Q: The target is the tRNA threonylcarbamoyladenosine biosynthesis protein TsaE, with this sequence: MAVYETGSRAETAALGERLAKVLRSGSLVLFTGGLGAGKTAFCEGIARGLGCTDEVSSPTFAIVNVYRGPQPFAHFDMYRISTMEDLQATGFFDYLDDGAVVAAEWSENVAPLVAGEPAVHVDIAVLDEHRRRITIEGAQL

The starting nanobody is: QLQLVESGGGLVQAGGSMRLSCAASRNTGRIIIGWHRQAPGKQRELVAKIYYGSTDYADSVKGRFTISRDNTKNTVYLQMNSLKVEDTAVYYCAAEGRALGNIYWGQGTQVTVSS

Modelled complex:
Amino acid sequence: MAVYETGSRAETAALGERLAKVLRSGSLVLFTGGLGAGKTAFCEGIARGLGCTDEVSSPTFAIVNVYRGPQPFAHFDMYRISTMEDLQATGFFDYLDDGAVVAAEWSENVAPLVAGEPAVHVDIAVLDEHRRRITIEGAQL
Amino acid sequence: QLQLVESGGGLVQAGGSMRLSCAASRNTGRIIIGWHRQAPGKQRELVAKIYYGSTDYADSVKGRFTISRDNTKNTVYLQMNSLKVEDTAVYYCAAEGRALGNIYWGQGTQVTVSS
Repeated sequence: MAVYETGSRAETAALGERLAKVLRSGSLVLFTGGLGAGKTAFCEGIARGLGCTDEVSSPTFAIVNVYRGPQPFAHFDMYRISTMEDLQATGFFDYLDDGAVVAAEWSENVAPLVAGEPAVHVDIAVLDEHRRRITIEGAQL
Repeated sequence: QLQLVESGGGLVQAGGSMRLSCAASRNTGRIIIGWHRQAPGKQRELVAKIYYGSTDYADSVKGRFTISRDNTKNTVYLQMNSLKVEDTAVYYCAAEGRALGNIYWGQGTQVTVSS
């Protein structure tokens, strides 16, 4: 477990880029943290570190955004997902099994459904307007 | 990364039986696994595939070949009965990703059916 502090969106993204260097095909990243905490900014960093060229945005309406590159990256919003049937219907396991790096925002909603999957856990807590505390478990940067 | 290793090929008389194995480096219970074959001078063709409990077969092998899966061993099998000289080919195990469409190939195993 490692704890980081960031002072801007750019620093949060840079930490995501560092994490990407130890992610591999089929890696799963599970995010917790409230609205506006910086989960999407962190995912922007991951996509950049994986070499993805697509613009990263919150997948709230689409449920999943897939970013193309040498290592495909599937970015999920689990806010509205609560059953195994719904989780399976999103293609979550299909992306994971097909070698994407998978990130899930609002992962607490699916925590019991993915408990058997090895994962990196990233918690982002708001300290103030610009500062975040980021706790990473399951990877060493 | 998913790796597949085929085994069980060899020489067999026409009318005989043979079982091929495809060992996967990780659990493939949620992924499509298929057997393909490539005869000399021909293009590679799908022979059989399995996805969970659902199976599908090429017309040329229906009733003679059976695909099955043992998830406790991460292994998919192809049981080949009533073999014909025309079944002579290199047989490849393949995993087909549903989300991105990647295909993960093994190195193949030779099956030779003698008359």

A: All structures and changes in binding discussed here are computed predictions, not laboratory measurements.

Q: With residues numbered sequentially along each chain, what does p.Leu100Tyr in the binder's CDR3 do?

A: It is predicted to be deleterious. Leu100 rests against the target's Pro72, Tyr95, Asp98 and Ala100, and its backbone hydrogen-bonds to Asp98. The tyrosine variant cannot be placed reliably, so its contacts are unknown. The larger ring may be hard to accommodate in this sequence context. The starting sequence remains the working design.

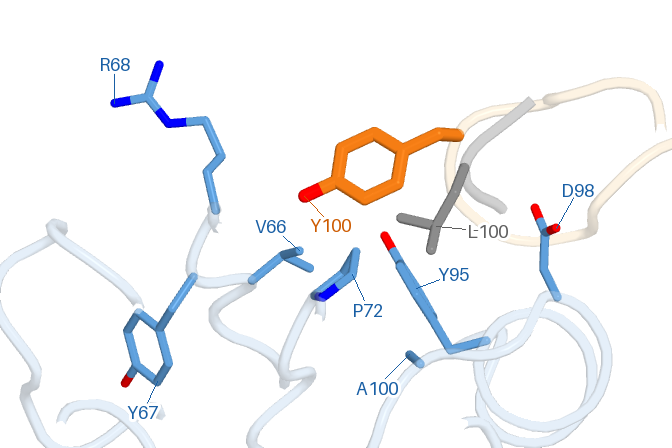
The p.Leu100Tyr variant is overlaid on the earlier pose, with the old side chain gray, the new one orange and target residues, including Pro72, Tyr95 and Asp98, blue. Each close-up shows one of several predicted models, with close polar atoms joined by dashes; the description keeps to bonds found in a majority of the models.

Q: What about p.Ile31Met in CDR1 with p.Ile103Thr in CDR3?

A: The pair is predicted to be beneficial, and both are carried forward. Ile31 only grazes target Asp97, whereas Met31 packs against it, perhaps because methionine is longer and more flexible. Binder position 103 has no consistent contact before or after. This step cannot separate the two contributions.

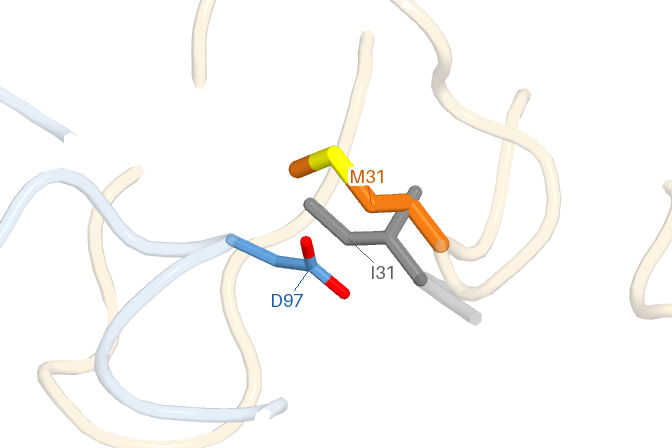
The binder's p.Ile31Met is shown beside target Asp97.

Q: How do p.Gly97Arg and p.Ala99Asn, both in CDR3, fare?

A: Together they are predicted to be strongly deleterious, and neither is kept. Binder Gly97 brushes target Asp98, while Ala99 sits against target Asp94 and Tyr95 and makes a backbone hydrogen bond to Asp98. No dependable complex emerges for the variant. Larger side chains could crowd this part of the loop, though either substitution might be responsible.

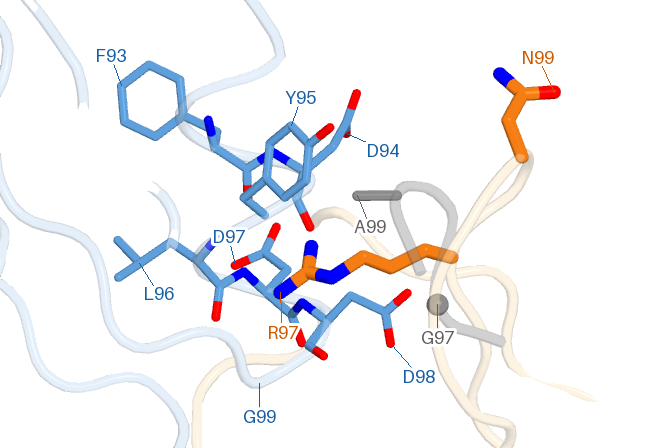
The p.Gly97Arg and p.Ala99Asn variant is laid onto the earlier pose near target Asp94, Tyr95 and Asp98.

Q: What happens with p.Leu100Tyr now that the binder has Met31 and Thr103?

A: Here it is predicted to be beneficial, and it joins the working design. Tyr100 keeps leucine's packing against target Pro72, Tyr95 and Asp98 and the backbone hydrogen bond, but not the contact with target Ala100. Elsewhere, binder Arg26 gains packing and a salt bridge with target Asp97. An aromatic ring can suit proline and tyrosine neighbours, but the reversal suggests that its value depends on the rest of the binder.

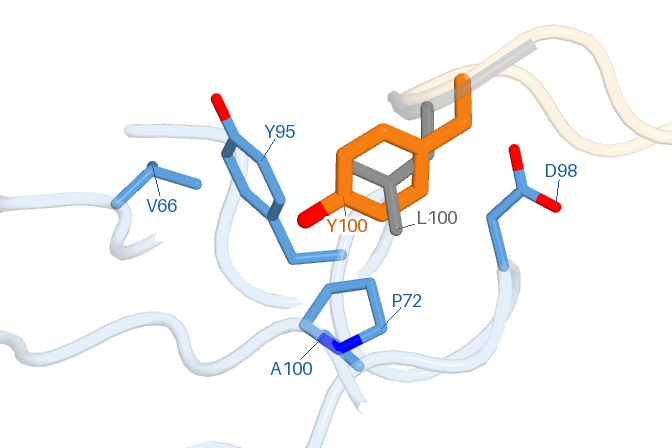
The p.Leu100Tyr substitution appears with target Pro72, Tyr95 and Asp98.

Q: And p.Arg98Lys in CDR3?

A: This step is predicted to be strongly deleterious, so Arg98 stays. The arginine lies against target Asp94, while the lysine variant has no trustworthy placement. Both residues are positive, so charge alone does not explain the difference.

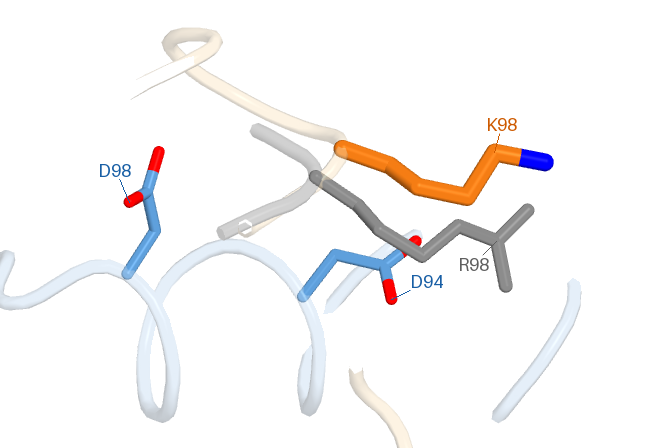
Target Asp94 and Asp98 are drawn beside the binder's p.Arg98Lys.

Q: Further along CDR3, what does p.Tyr104Asn do?

A: A strongly deleterious effect is predicted, and Tyr104 is retained. It hydrogen-bonds to both the backbone and the side chain of target Asp98. Asparagine can also donate hydrogen bonds but may be too short to reach, although the variant's model is too uncertain to show this.

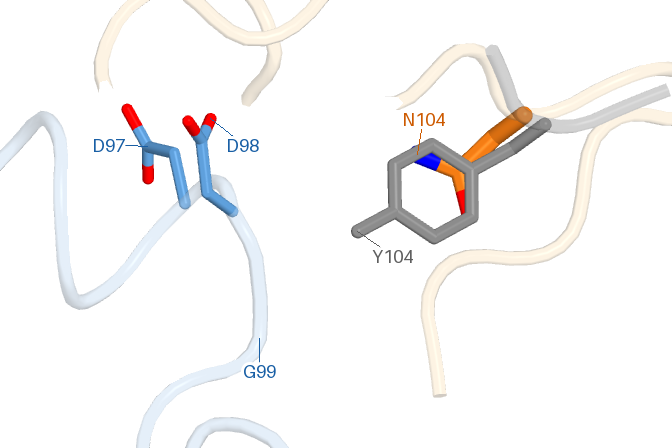
The p.Tyr104Asn substitution is shown with target Asp97, Asp98 and Gly99.

Q: How does p.Gly53Asp in CDR2 compare with the working design?

A: It is predicted to be neutral and is not adopted. Neither glycine nor aspartate makes a lasting contact with the target. Binder Tyr100 picks up packing against target Val66, with no evident advantage.

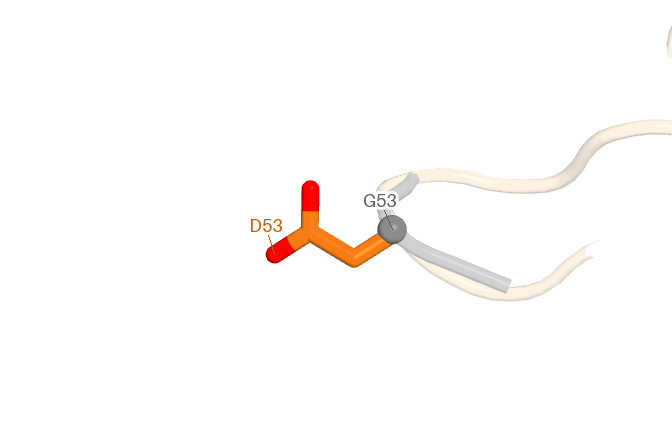
The p.Gly53Asp site has no target residue close enough to draw.

Q: What about p.Tyr104Leu?

A: Leucine is predicted to be strongly deleterious, so tyrosine stays. The variant cannot be positioned with confidence, and leucine's side chain cannot replace the hydrogen bonds to target Asp98. Taken with the asparagine result, this suggests that the position needs tyrosine's combination of a long, rigid ring and a polar tip.

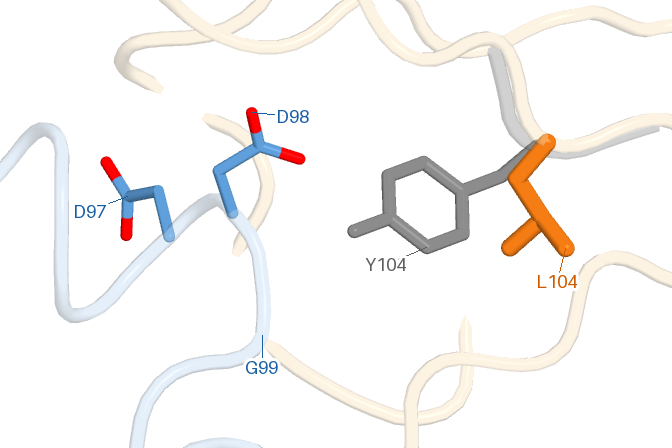
The p.Tyr104Leu variant is superimposed on the earlier pose by target Asp97, Asp98 and Gly99.

Q: Suppose p.Glu96Gln and p.Arg98Lys are combined in CDR3?

A: That combination is predicted to be strongly deleterious and is dropped. Binder Glu96 has no regular target partner, Arg98 touches target Asp94, and the variant's contacts cannot be established. Removing the nearby negative charge evidently does not rescue lysine in this background.

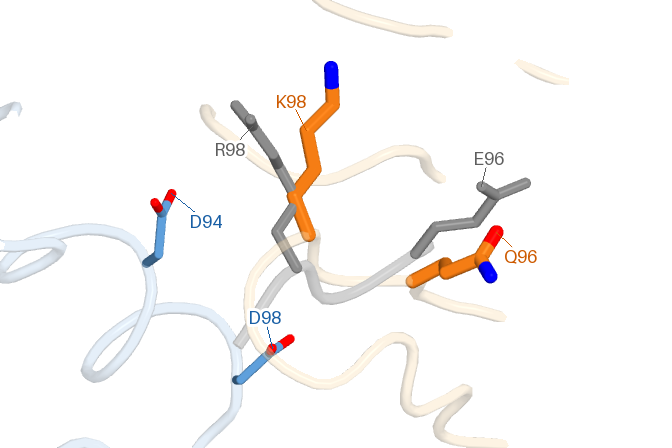
The p.Glu96Gln and p.Arg98Lys substitutions appear with target Asp94 and Asp98.

Q: What comes of p.Ile32Thr in CDR1 together with p.Gly53Asp?

A: This step is predicted to be beneficial, and both enter the working design. Neither position holds a steady target contact before or after, so the contacts do not explain the gain. Since Asp53 alone is neutral, Thr32 probably matters, by itself or in combination, perhaps through loop shape.

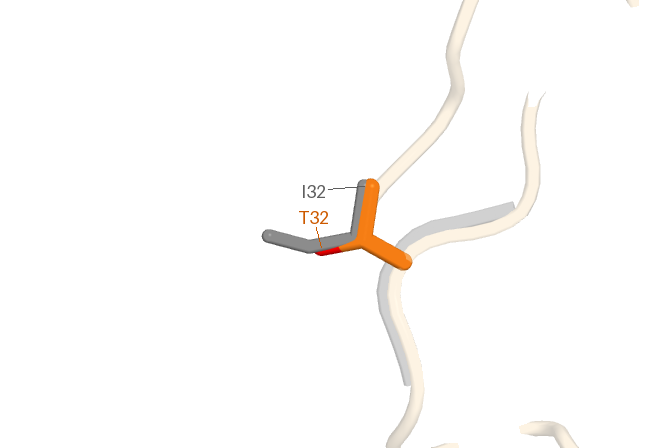
The p.Ile32Thr site is shown with no target residue near enough to include.

Q: And p.Arg26Ser in CDR1 with p.Arg98Tyr in CDR3?

A: They are predicted to be strongly deleterious and are discarded. Arg26 packs against target Asp97 and hydrogen-bonds to its backbone, while Arg98 now has both packing and a salt bridge with target Asp94. The variant yields no reliable arrangement. Losing two positive charges beside an acidic helix is a plausible cause, but their shares are unknown.

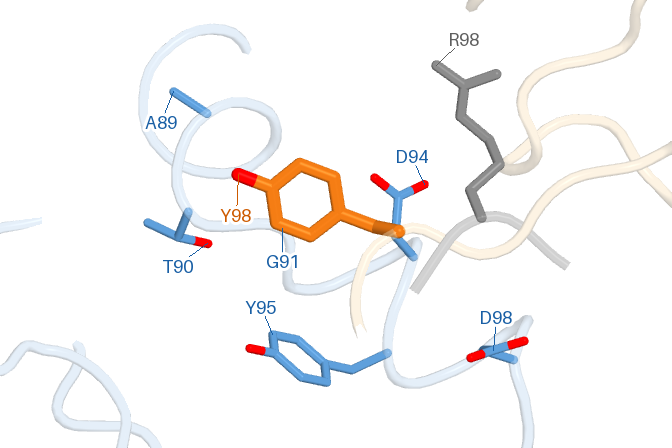
The p.Arg98Tyr substitution is drawn near target Gly91, Asp94 and Tyr95.

Q: With Thr32 and Asp53 in the binder, what does p.Arg98Lys do?

A: This time it is predicted to be beneficial, and Lys98 is carried forward. The binder shifts on the target. In place of arginine's packing and salt bridge at target Asp94, lysine lies along Gly91, Asp94 and Tyr95, and its backbone hydrogen-bonds to Asp94 and Asp98. Binder Tyr51 and Tyr52 now pack against target Gln88, with Tyr51 also bonding to its backbone. In exchange, binder Arg26 and Met31 lose their packing against target Asp97, as does Ala99 against Asp94. The substitutions at 32 and 53 apparently make this arrangement accessible, since lysine fares badly without them.

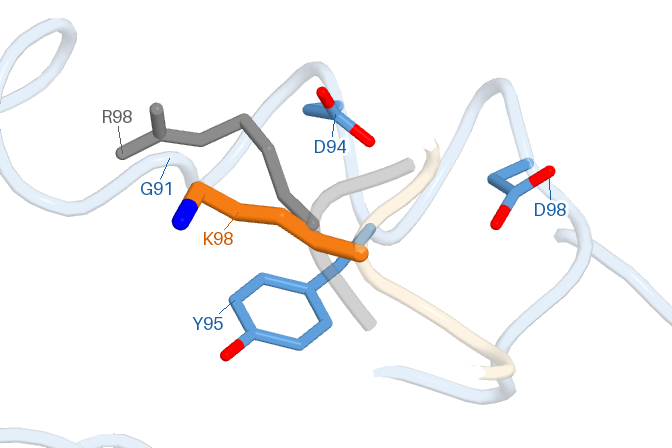
For p.Arg98Lys, the old binder is laid onto the new pose beside target Gly91, Asp94, Tyr95 and Asp98.

Q: How about p.Arg26His in CDR1 plus p.Tyr52Asn in CDR2?

A: The prediction is strongly deleterious, leaving the working design unchanged. Arg26 bonds to the backbone of target Asp97 and forms a salt bridge with Asp98. In a shifted pose, His26 touches target Gly26 and Asp97 and bonds to the backbones of Leu96 and Asp97, but lacks the salt bridge. Asn52 loses tyrosine's contact with target Gln88, binder Tyr51 lets go of it too, and Lys98 leaves target Gly91. New contacts from binder Gln1, Arg30 and Met31 seem not to compensate.

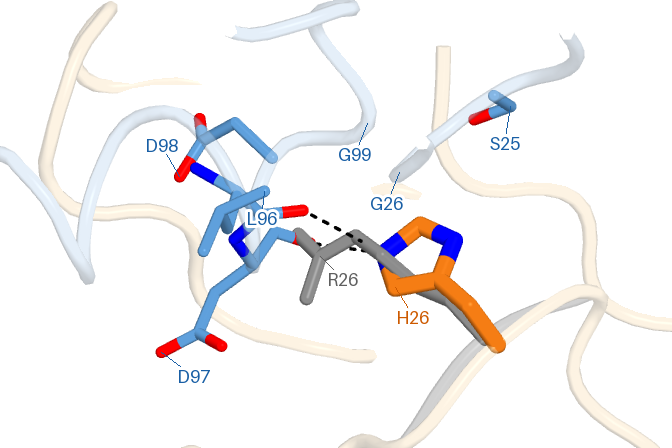
For p.Arg26His, the old binder is overlaid on the new pose near target Gly26, Leu96, Asp97 and Asp98.

Q: What is the effect of p.Met31Arg in CDR1?

A: It is predicted to be strongly deleterious, so Met31 remains. Methionine now only skims target Asp94 and Asp98, and the arginine variant has no convincing placement. Nearby acidic residues do not guarantee a gain from positive charge. Arginine may be too bulky here, or too close to the binder's other basic residues.

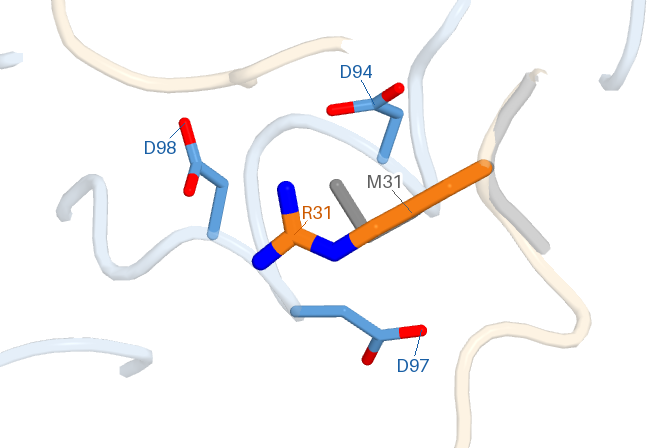
The p.Met31Arg variant is set onto the earlier pose with target Asp94, Asp97 and Asp98.

Q: What if p.Tyr51Lys in CDR2 accompanies p.Tyr100Leu in CDR3?

A: The two are predicted to be strongly deleterious, and neither is kept. Lys51 loses tyrosine's packing and hydrogen bond at target Gln88. Leu100 preserves the contact with target Pro72 and the backbone bond to Asp98, and adds packing against Tyr95 and Asp98. As the binder moves, CDR1 settles against target Asp97, but Tyr52 leaves Gln88 and Lys98 loses its Gly91 contact and backbone bond to Asp94. Those losses may outweigh the gains, though neither substitution is isolated here.

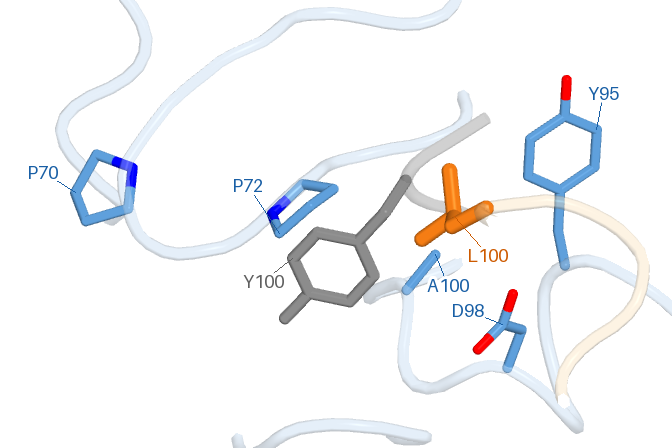
The p.Tyr100Leu substitution is shown among target Pro72, Tyr95 and Asp98.

Q: How does p.Arg30Val in CDR1 turn out?

A: Valine is predicted to be strongly deleterious, and Arg30 stays. Arginine rests against target Phe93 and forms salt bridges with Asp97 and Glu117. Val30 instead meets target Gly91 and Asp94, with a backbone hydrogen bond to Asp94. In the altered pose, binder Arg26 moves toward target Phe93 and Asp94, and Tyr51 releases Gln88. The salt bridges, which valine cannot make, probably help to orient the binder.

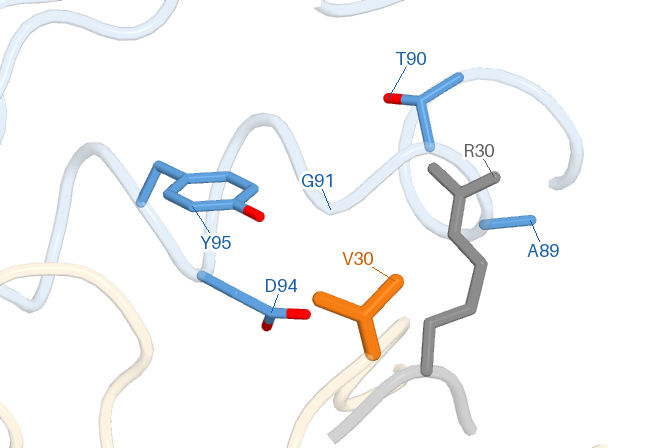
For p.Arg30Val, the old binder is superimposed on the new pose by target Gly91 and Asp94.

Q: And p.Met31His in CDR1 with p.Lys98Ala in CDR3?

A: A strongly deleterious outcome is predicted, so both are set aside. Met31 makes only glancing contact, whereas Lys98 lies along target Gly91, Asp94 and Tyr95. The variant's pose is too uncertain to read. Alanine could keep the backbone hydrogen bonds but would probably lose much of that packing, and histidine may also contribute.

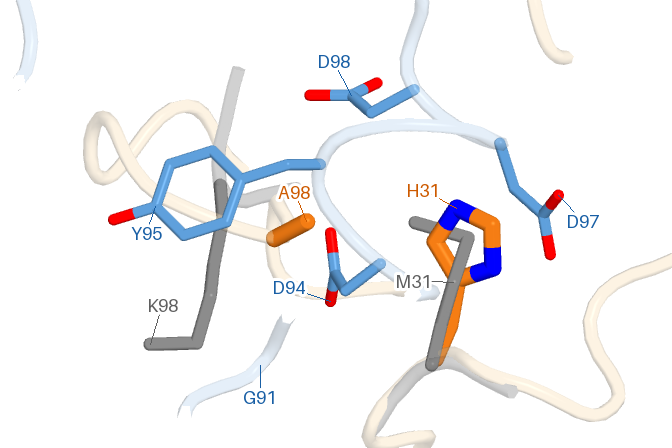
The p.Met31His and p.Lys98Ala variant is laid onto the earlier pose near target Gly91, Asp94, Tyr95 and Asp98.

Q: Which design is best overall?

A: It carries p.Ile31Met, p.Ile32Thr, p.Gly53Asp, p.Arg98Lys, p.Leu100Tyr and p.Ile103Thr. Together they are predicted to be strongly beneficial relative to the start, and the interface is modelled with confidence. Its sequence is: QLQLVESGGGLVQAGGSMRLSCAASRNTGRMTIGWHRQAPGKQRELVAKIYYDSTDYADSVKGRFTISRDNTKNTVYLQMNSLKVEDTAVYYCAAEGKAYGNTYWGQGTQVTVSS

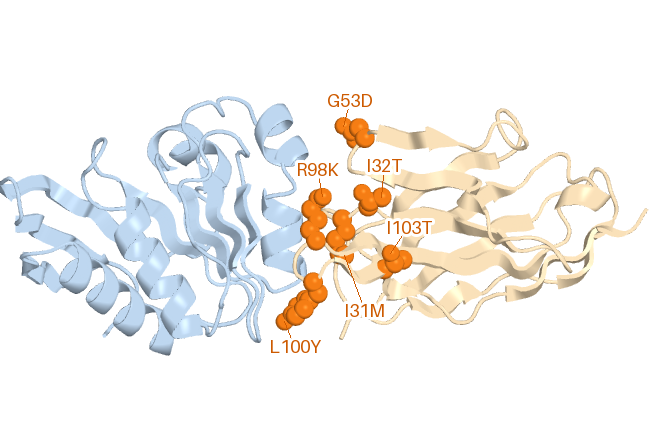
The whole final complex shows the target in pale blue and the binder in pale orange, with side chains that differ from the start as orange spheres.

Q: What does this target want from a binder?

A: The predictions favor basic residues and hydrogen-bond donors arranged around the target's acidic helix at Asp94, Asp97 and Asp98. In CDR1, that means Arg26 reaching target Asp97 and Asp98, and Arg30 bridging Asp97 and Glu117. In CDR3, Lys98 lies along the helix, the backbones of Lys98, Ala99 and Tyr100 all bond to target Asp98, and Tyr104 adds its hydroxyl. Aromatic rings cover the flanks, with Tyr100 on target Pro72, and Tyr51 and Tyr52 on target Gln88.

The predictions disfavor valine at binder position 30, arginine at 31, and asparagine or leucine at 104. Replacing Arg26, Tyr51 or Tyr52, or enlarging Gly97 and Ala99, also looks unfavorable, though that evidence comes only from paired substitutions. Context matters as well: Tyr100 is favored only once Met31 and Thr103 are present, and Lys98 only after Thr32 and Asp53, so residues with no steady target contact can change which side chain suits the interface.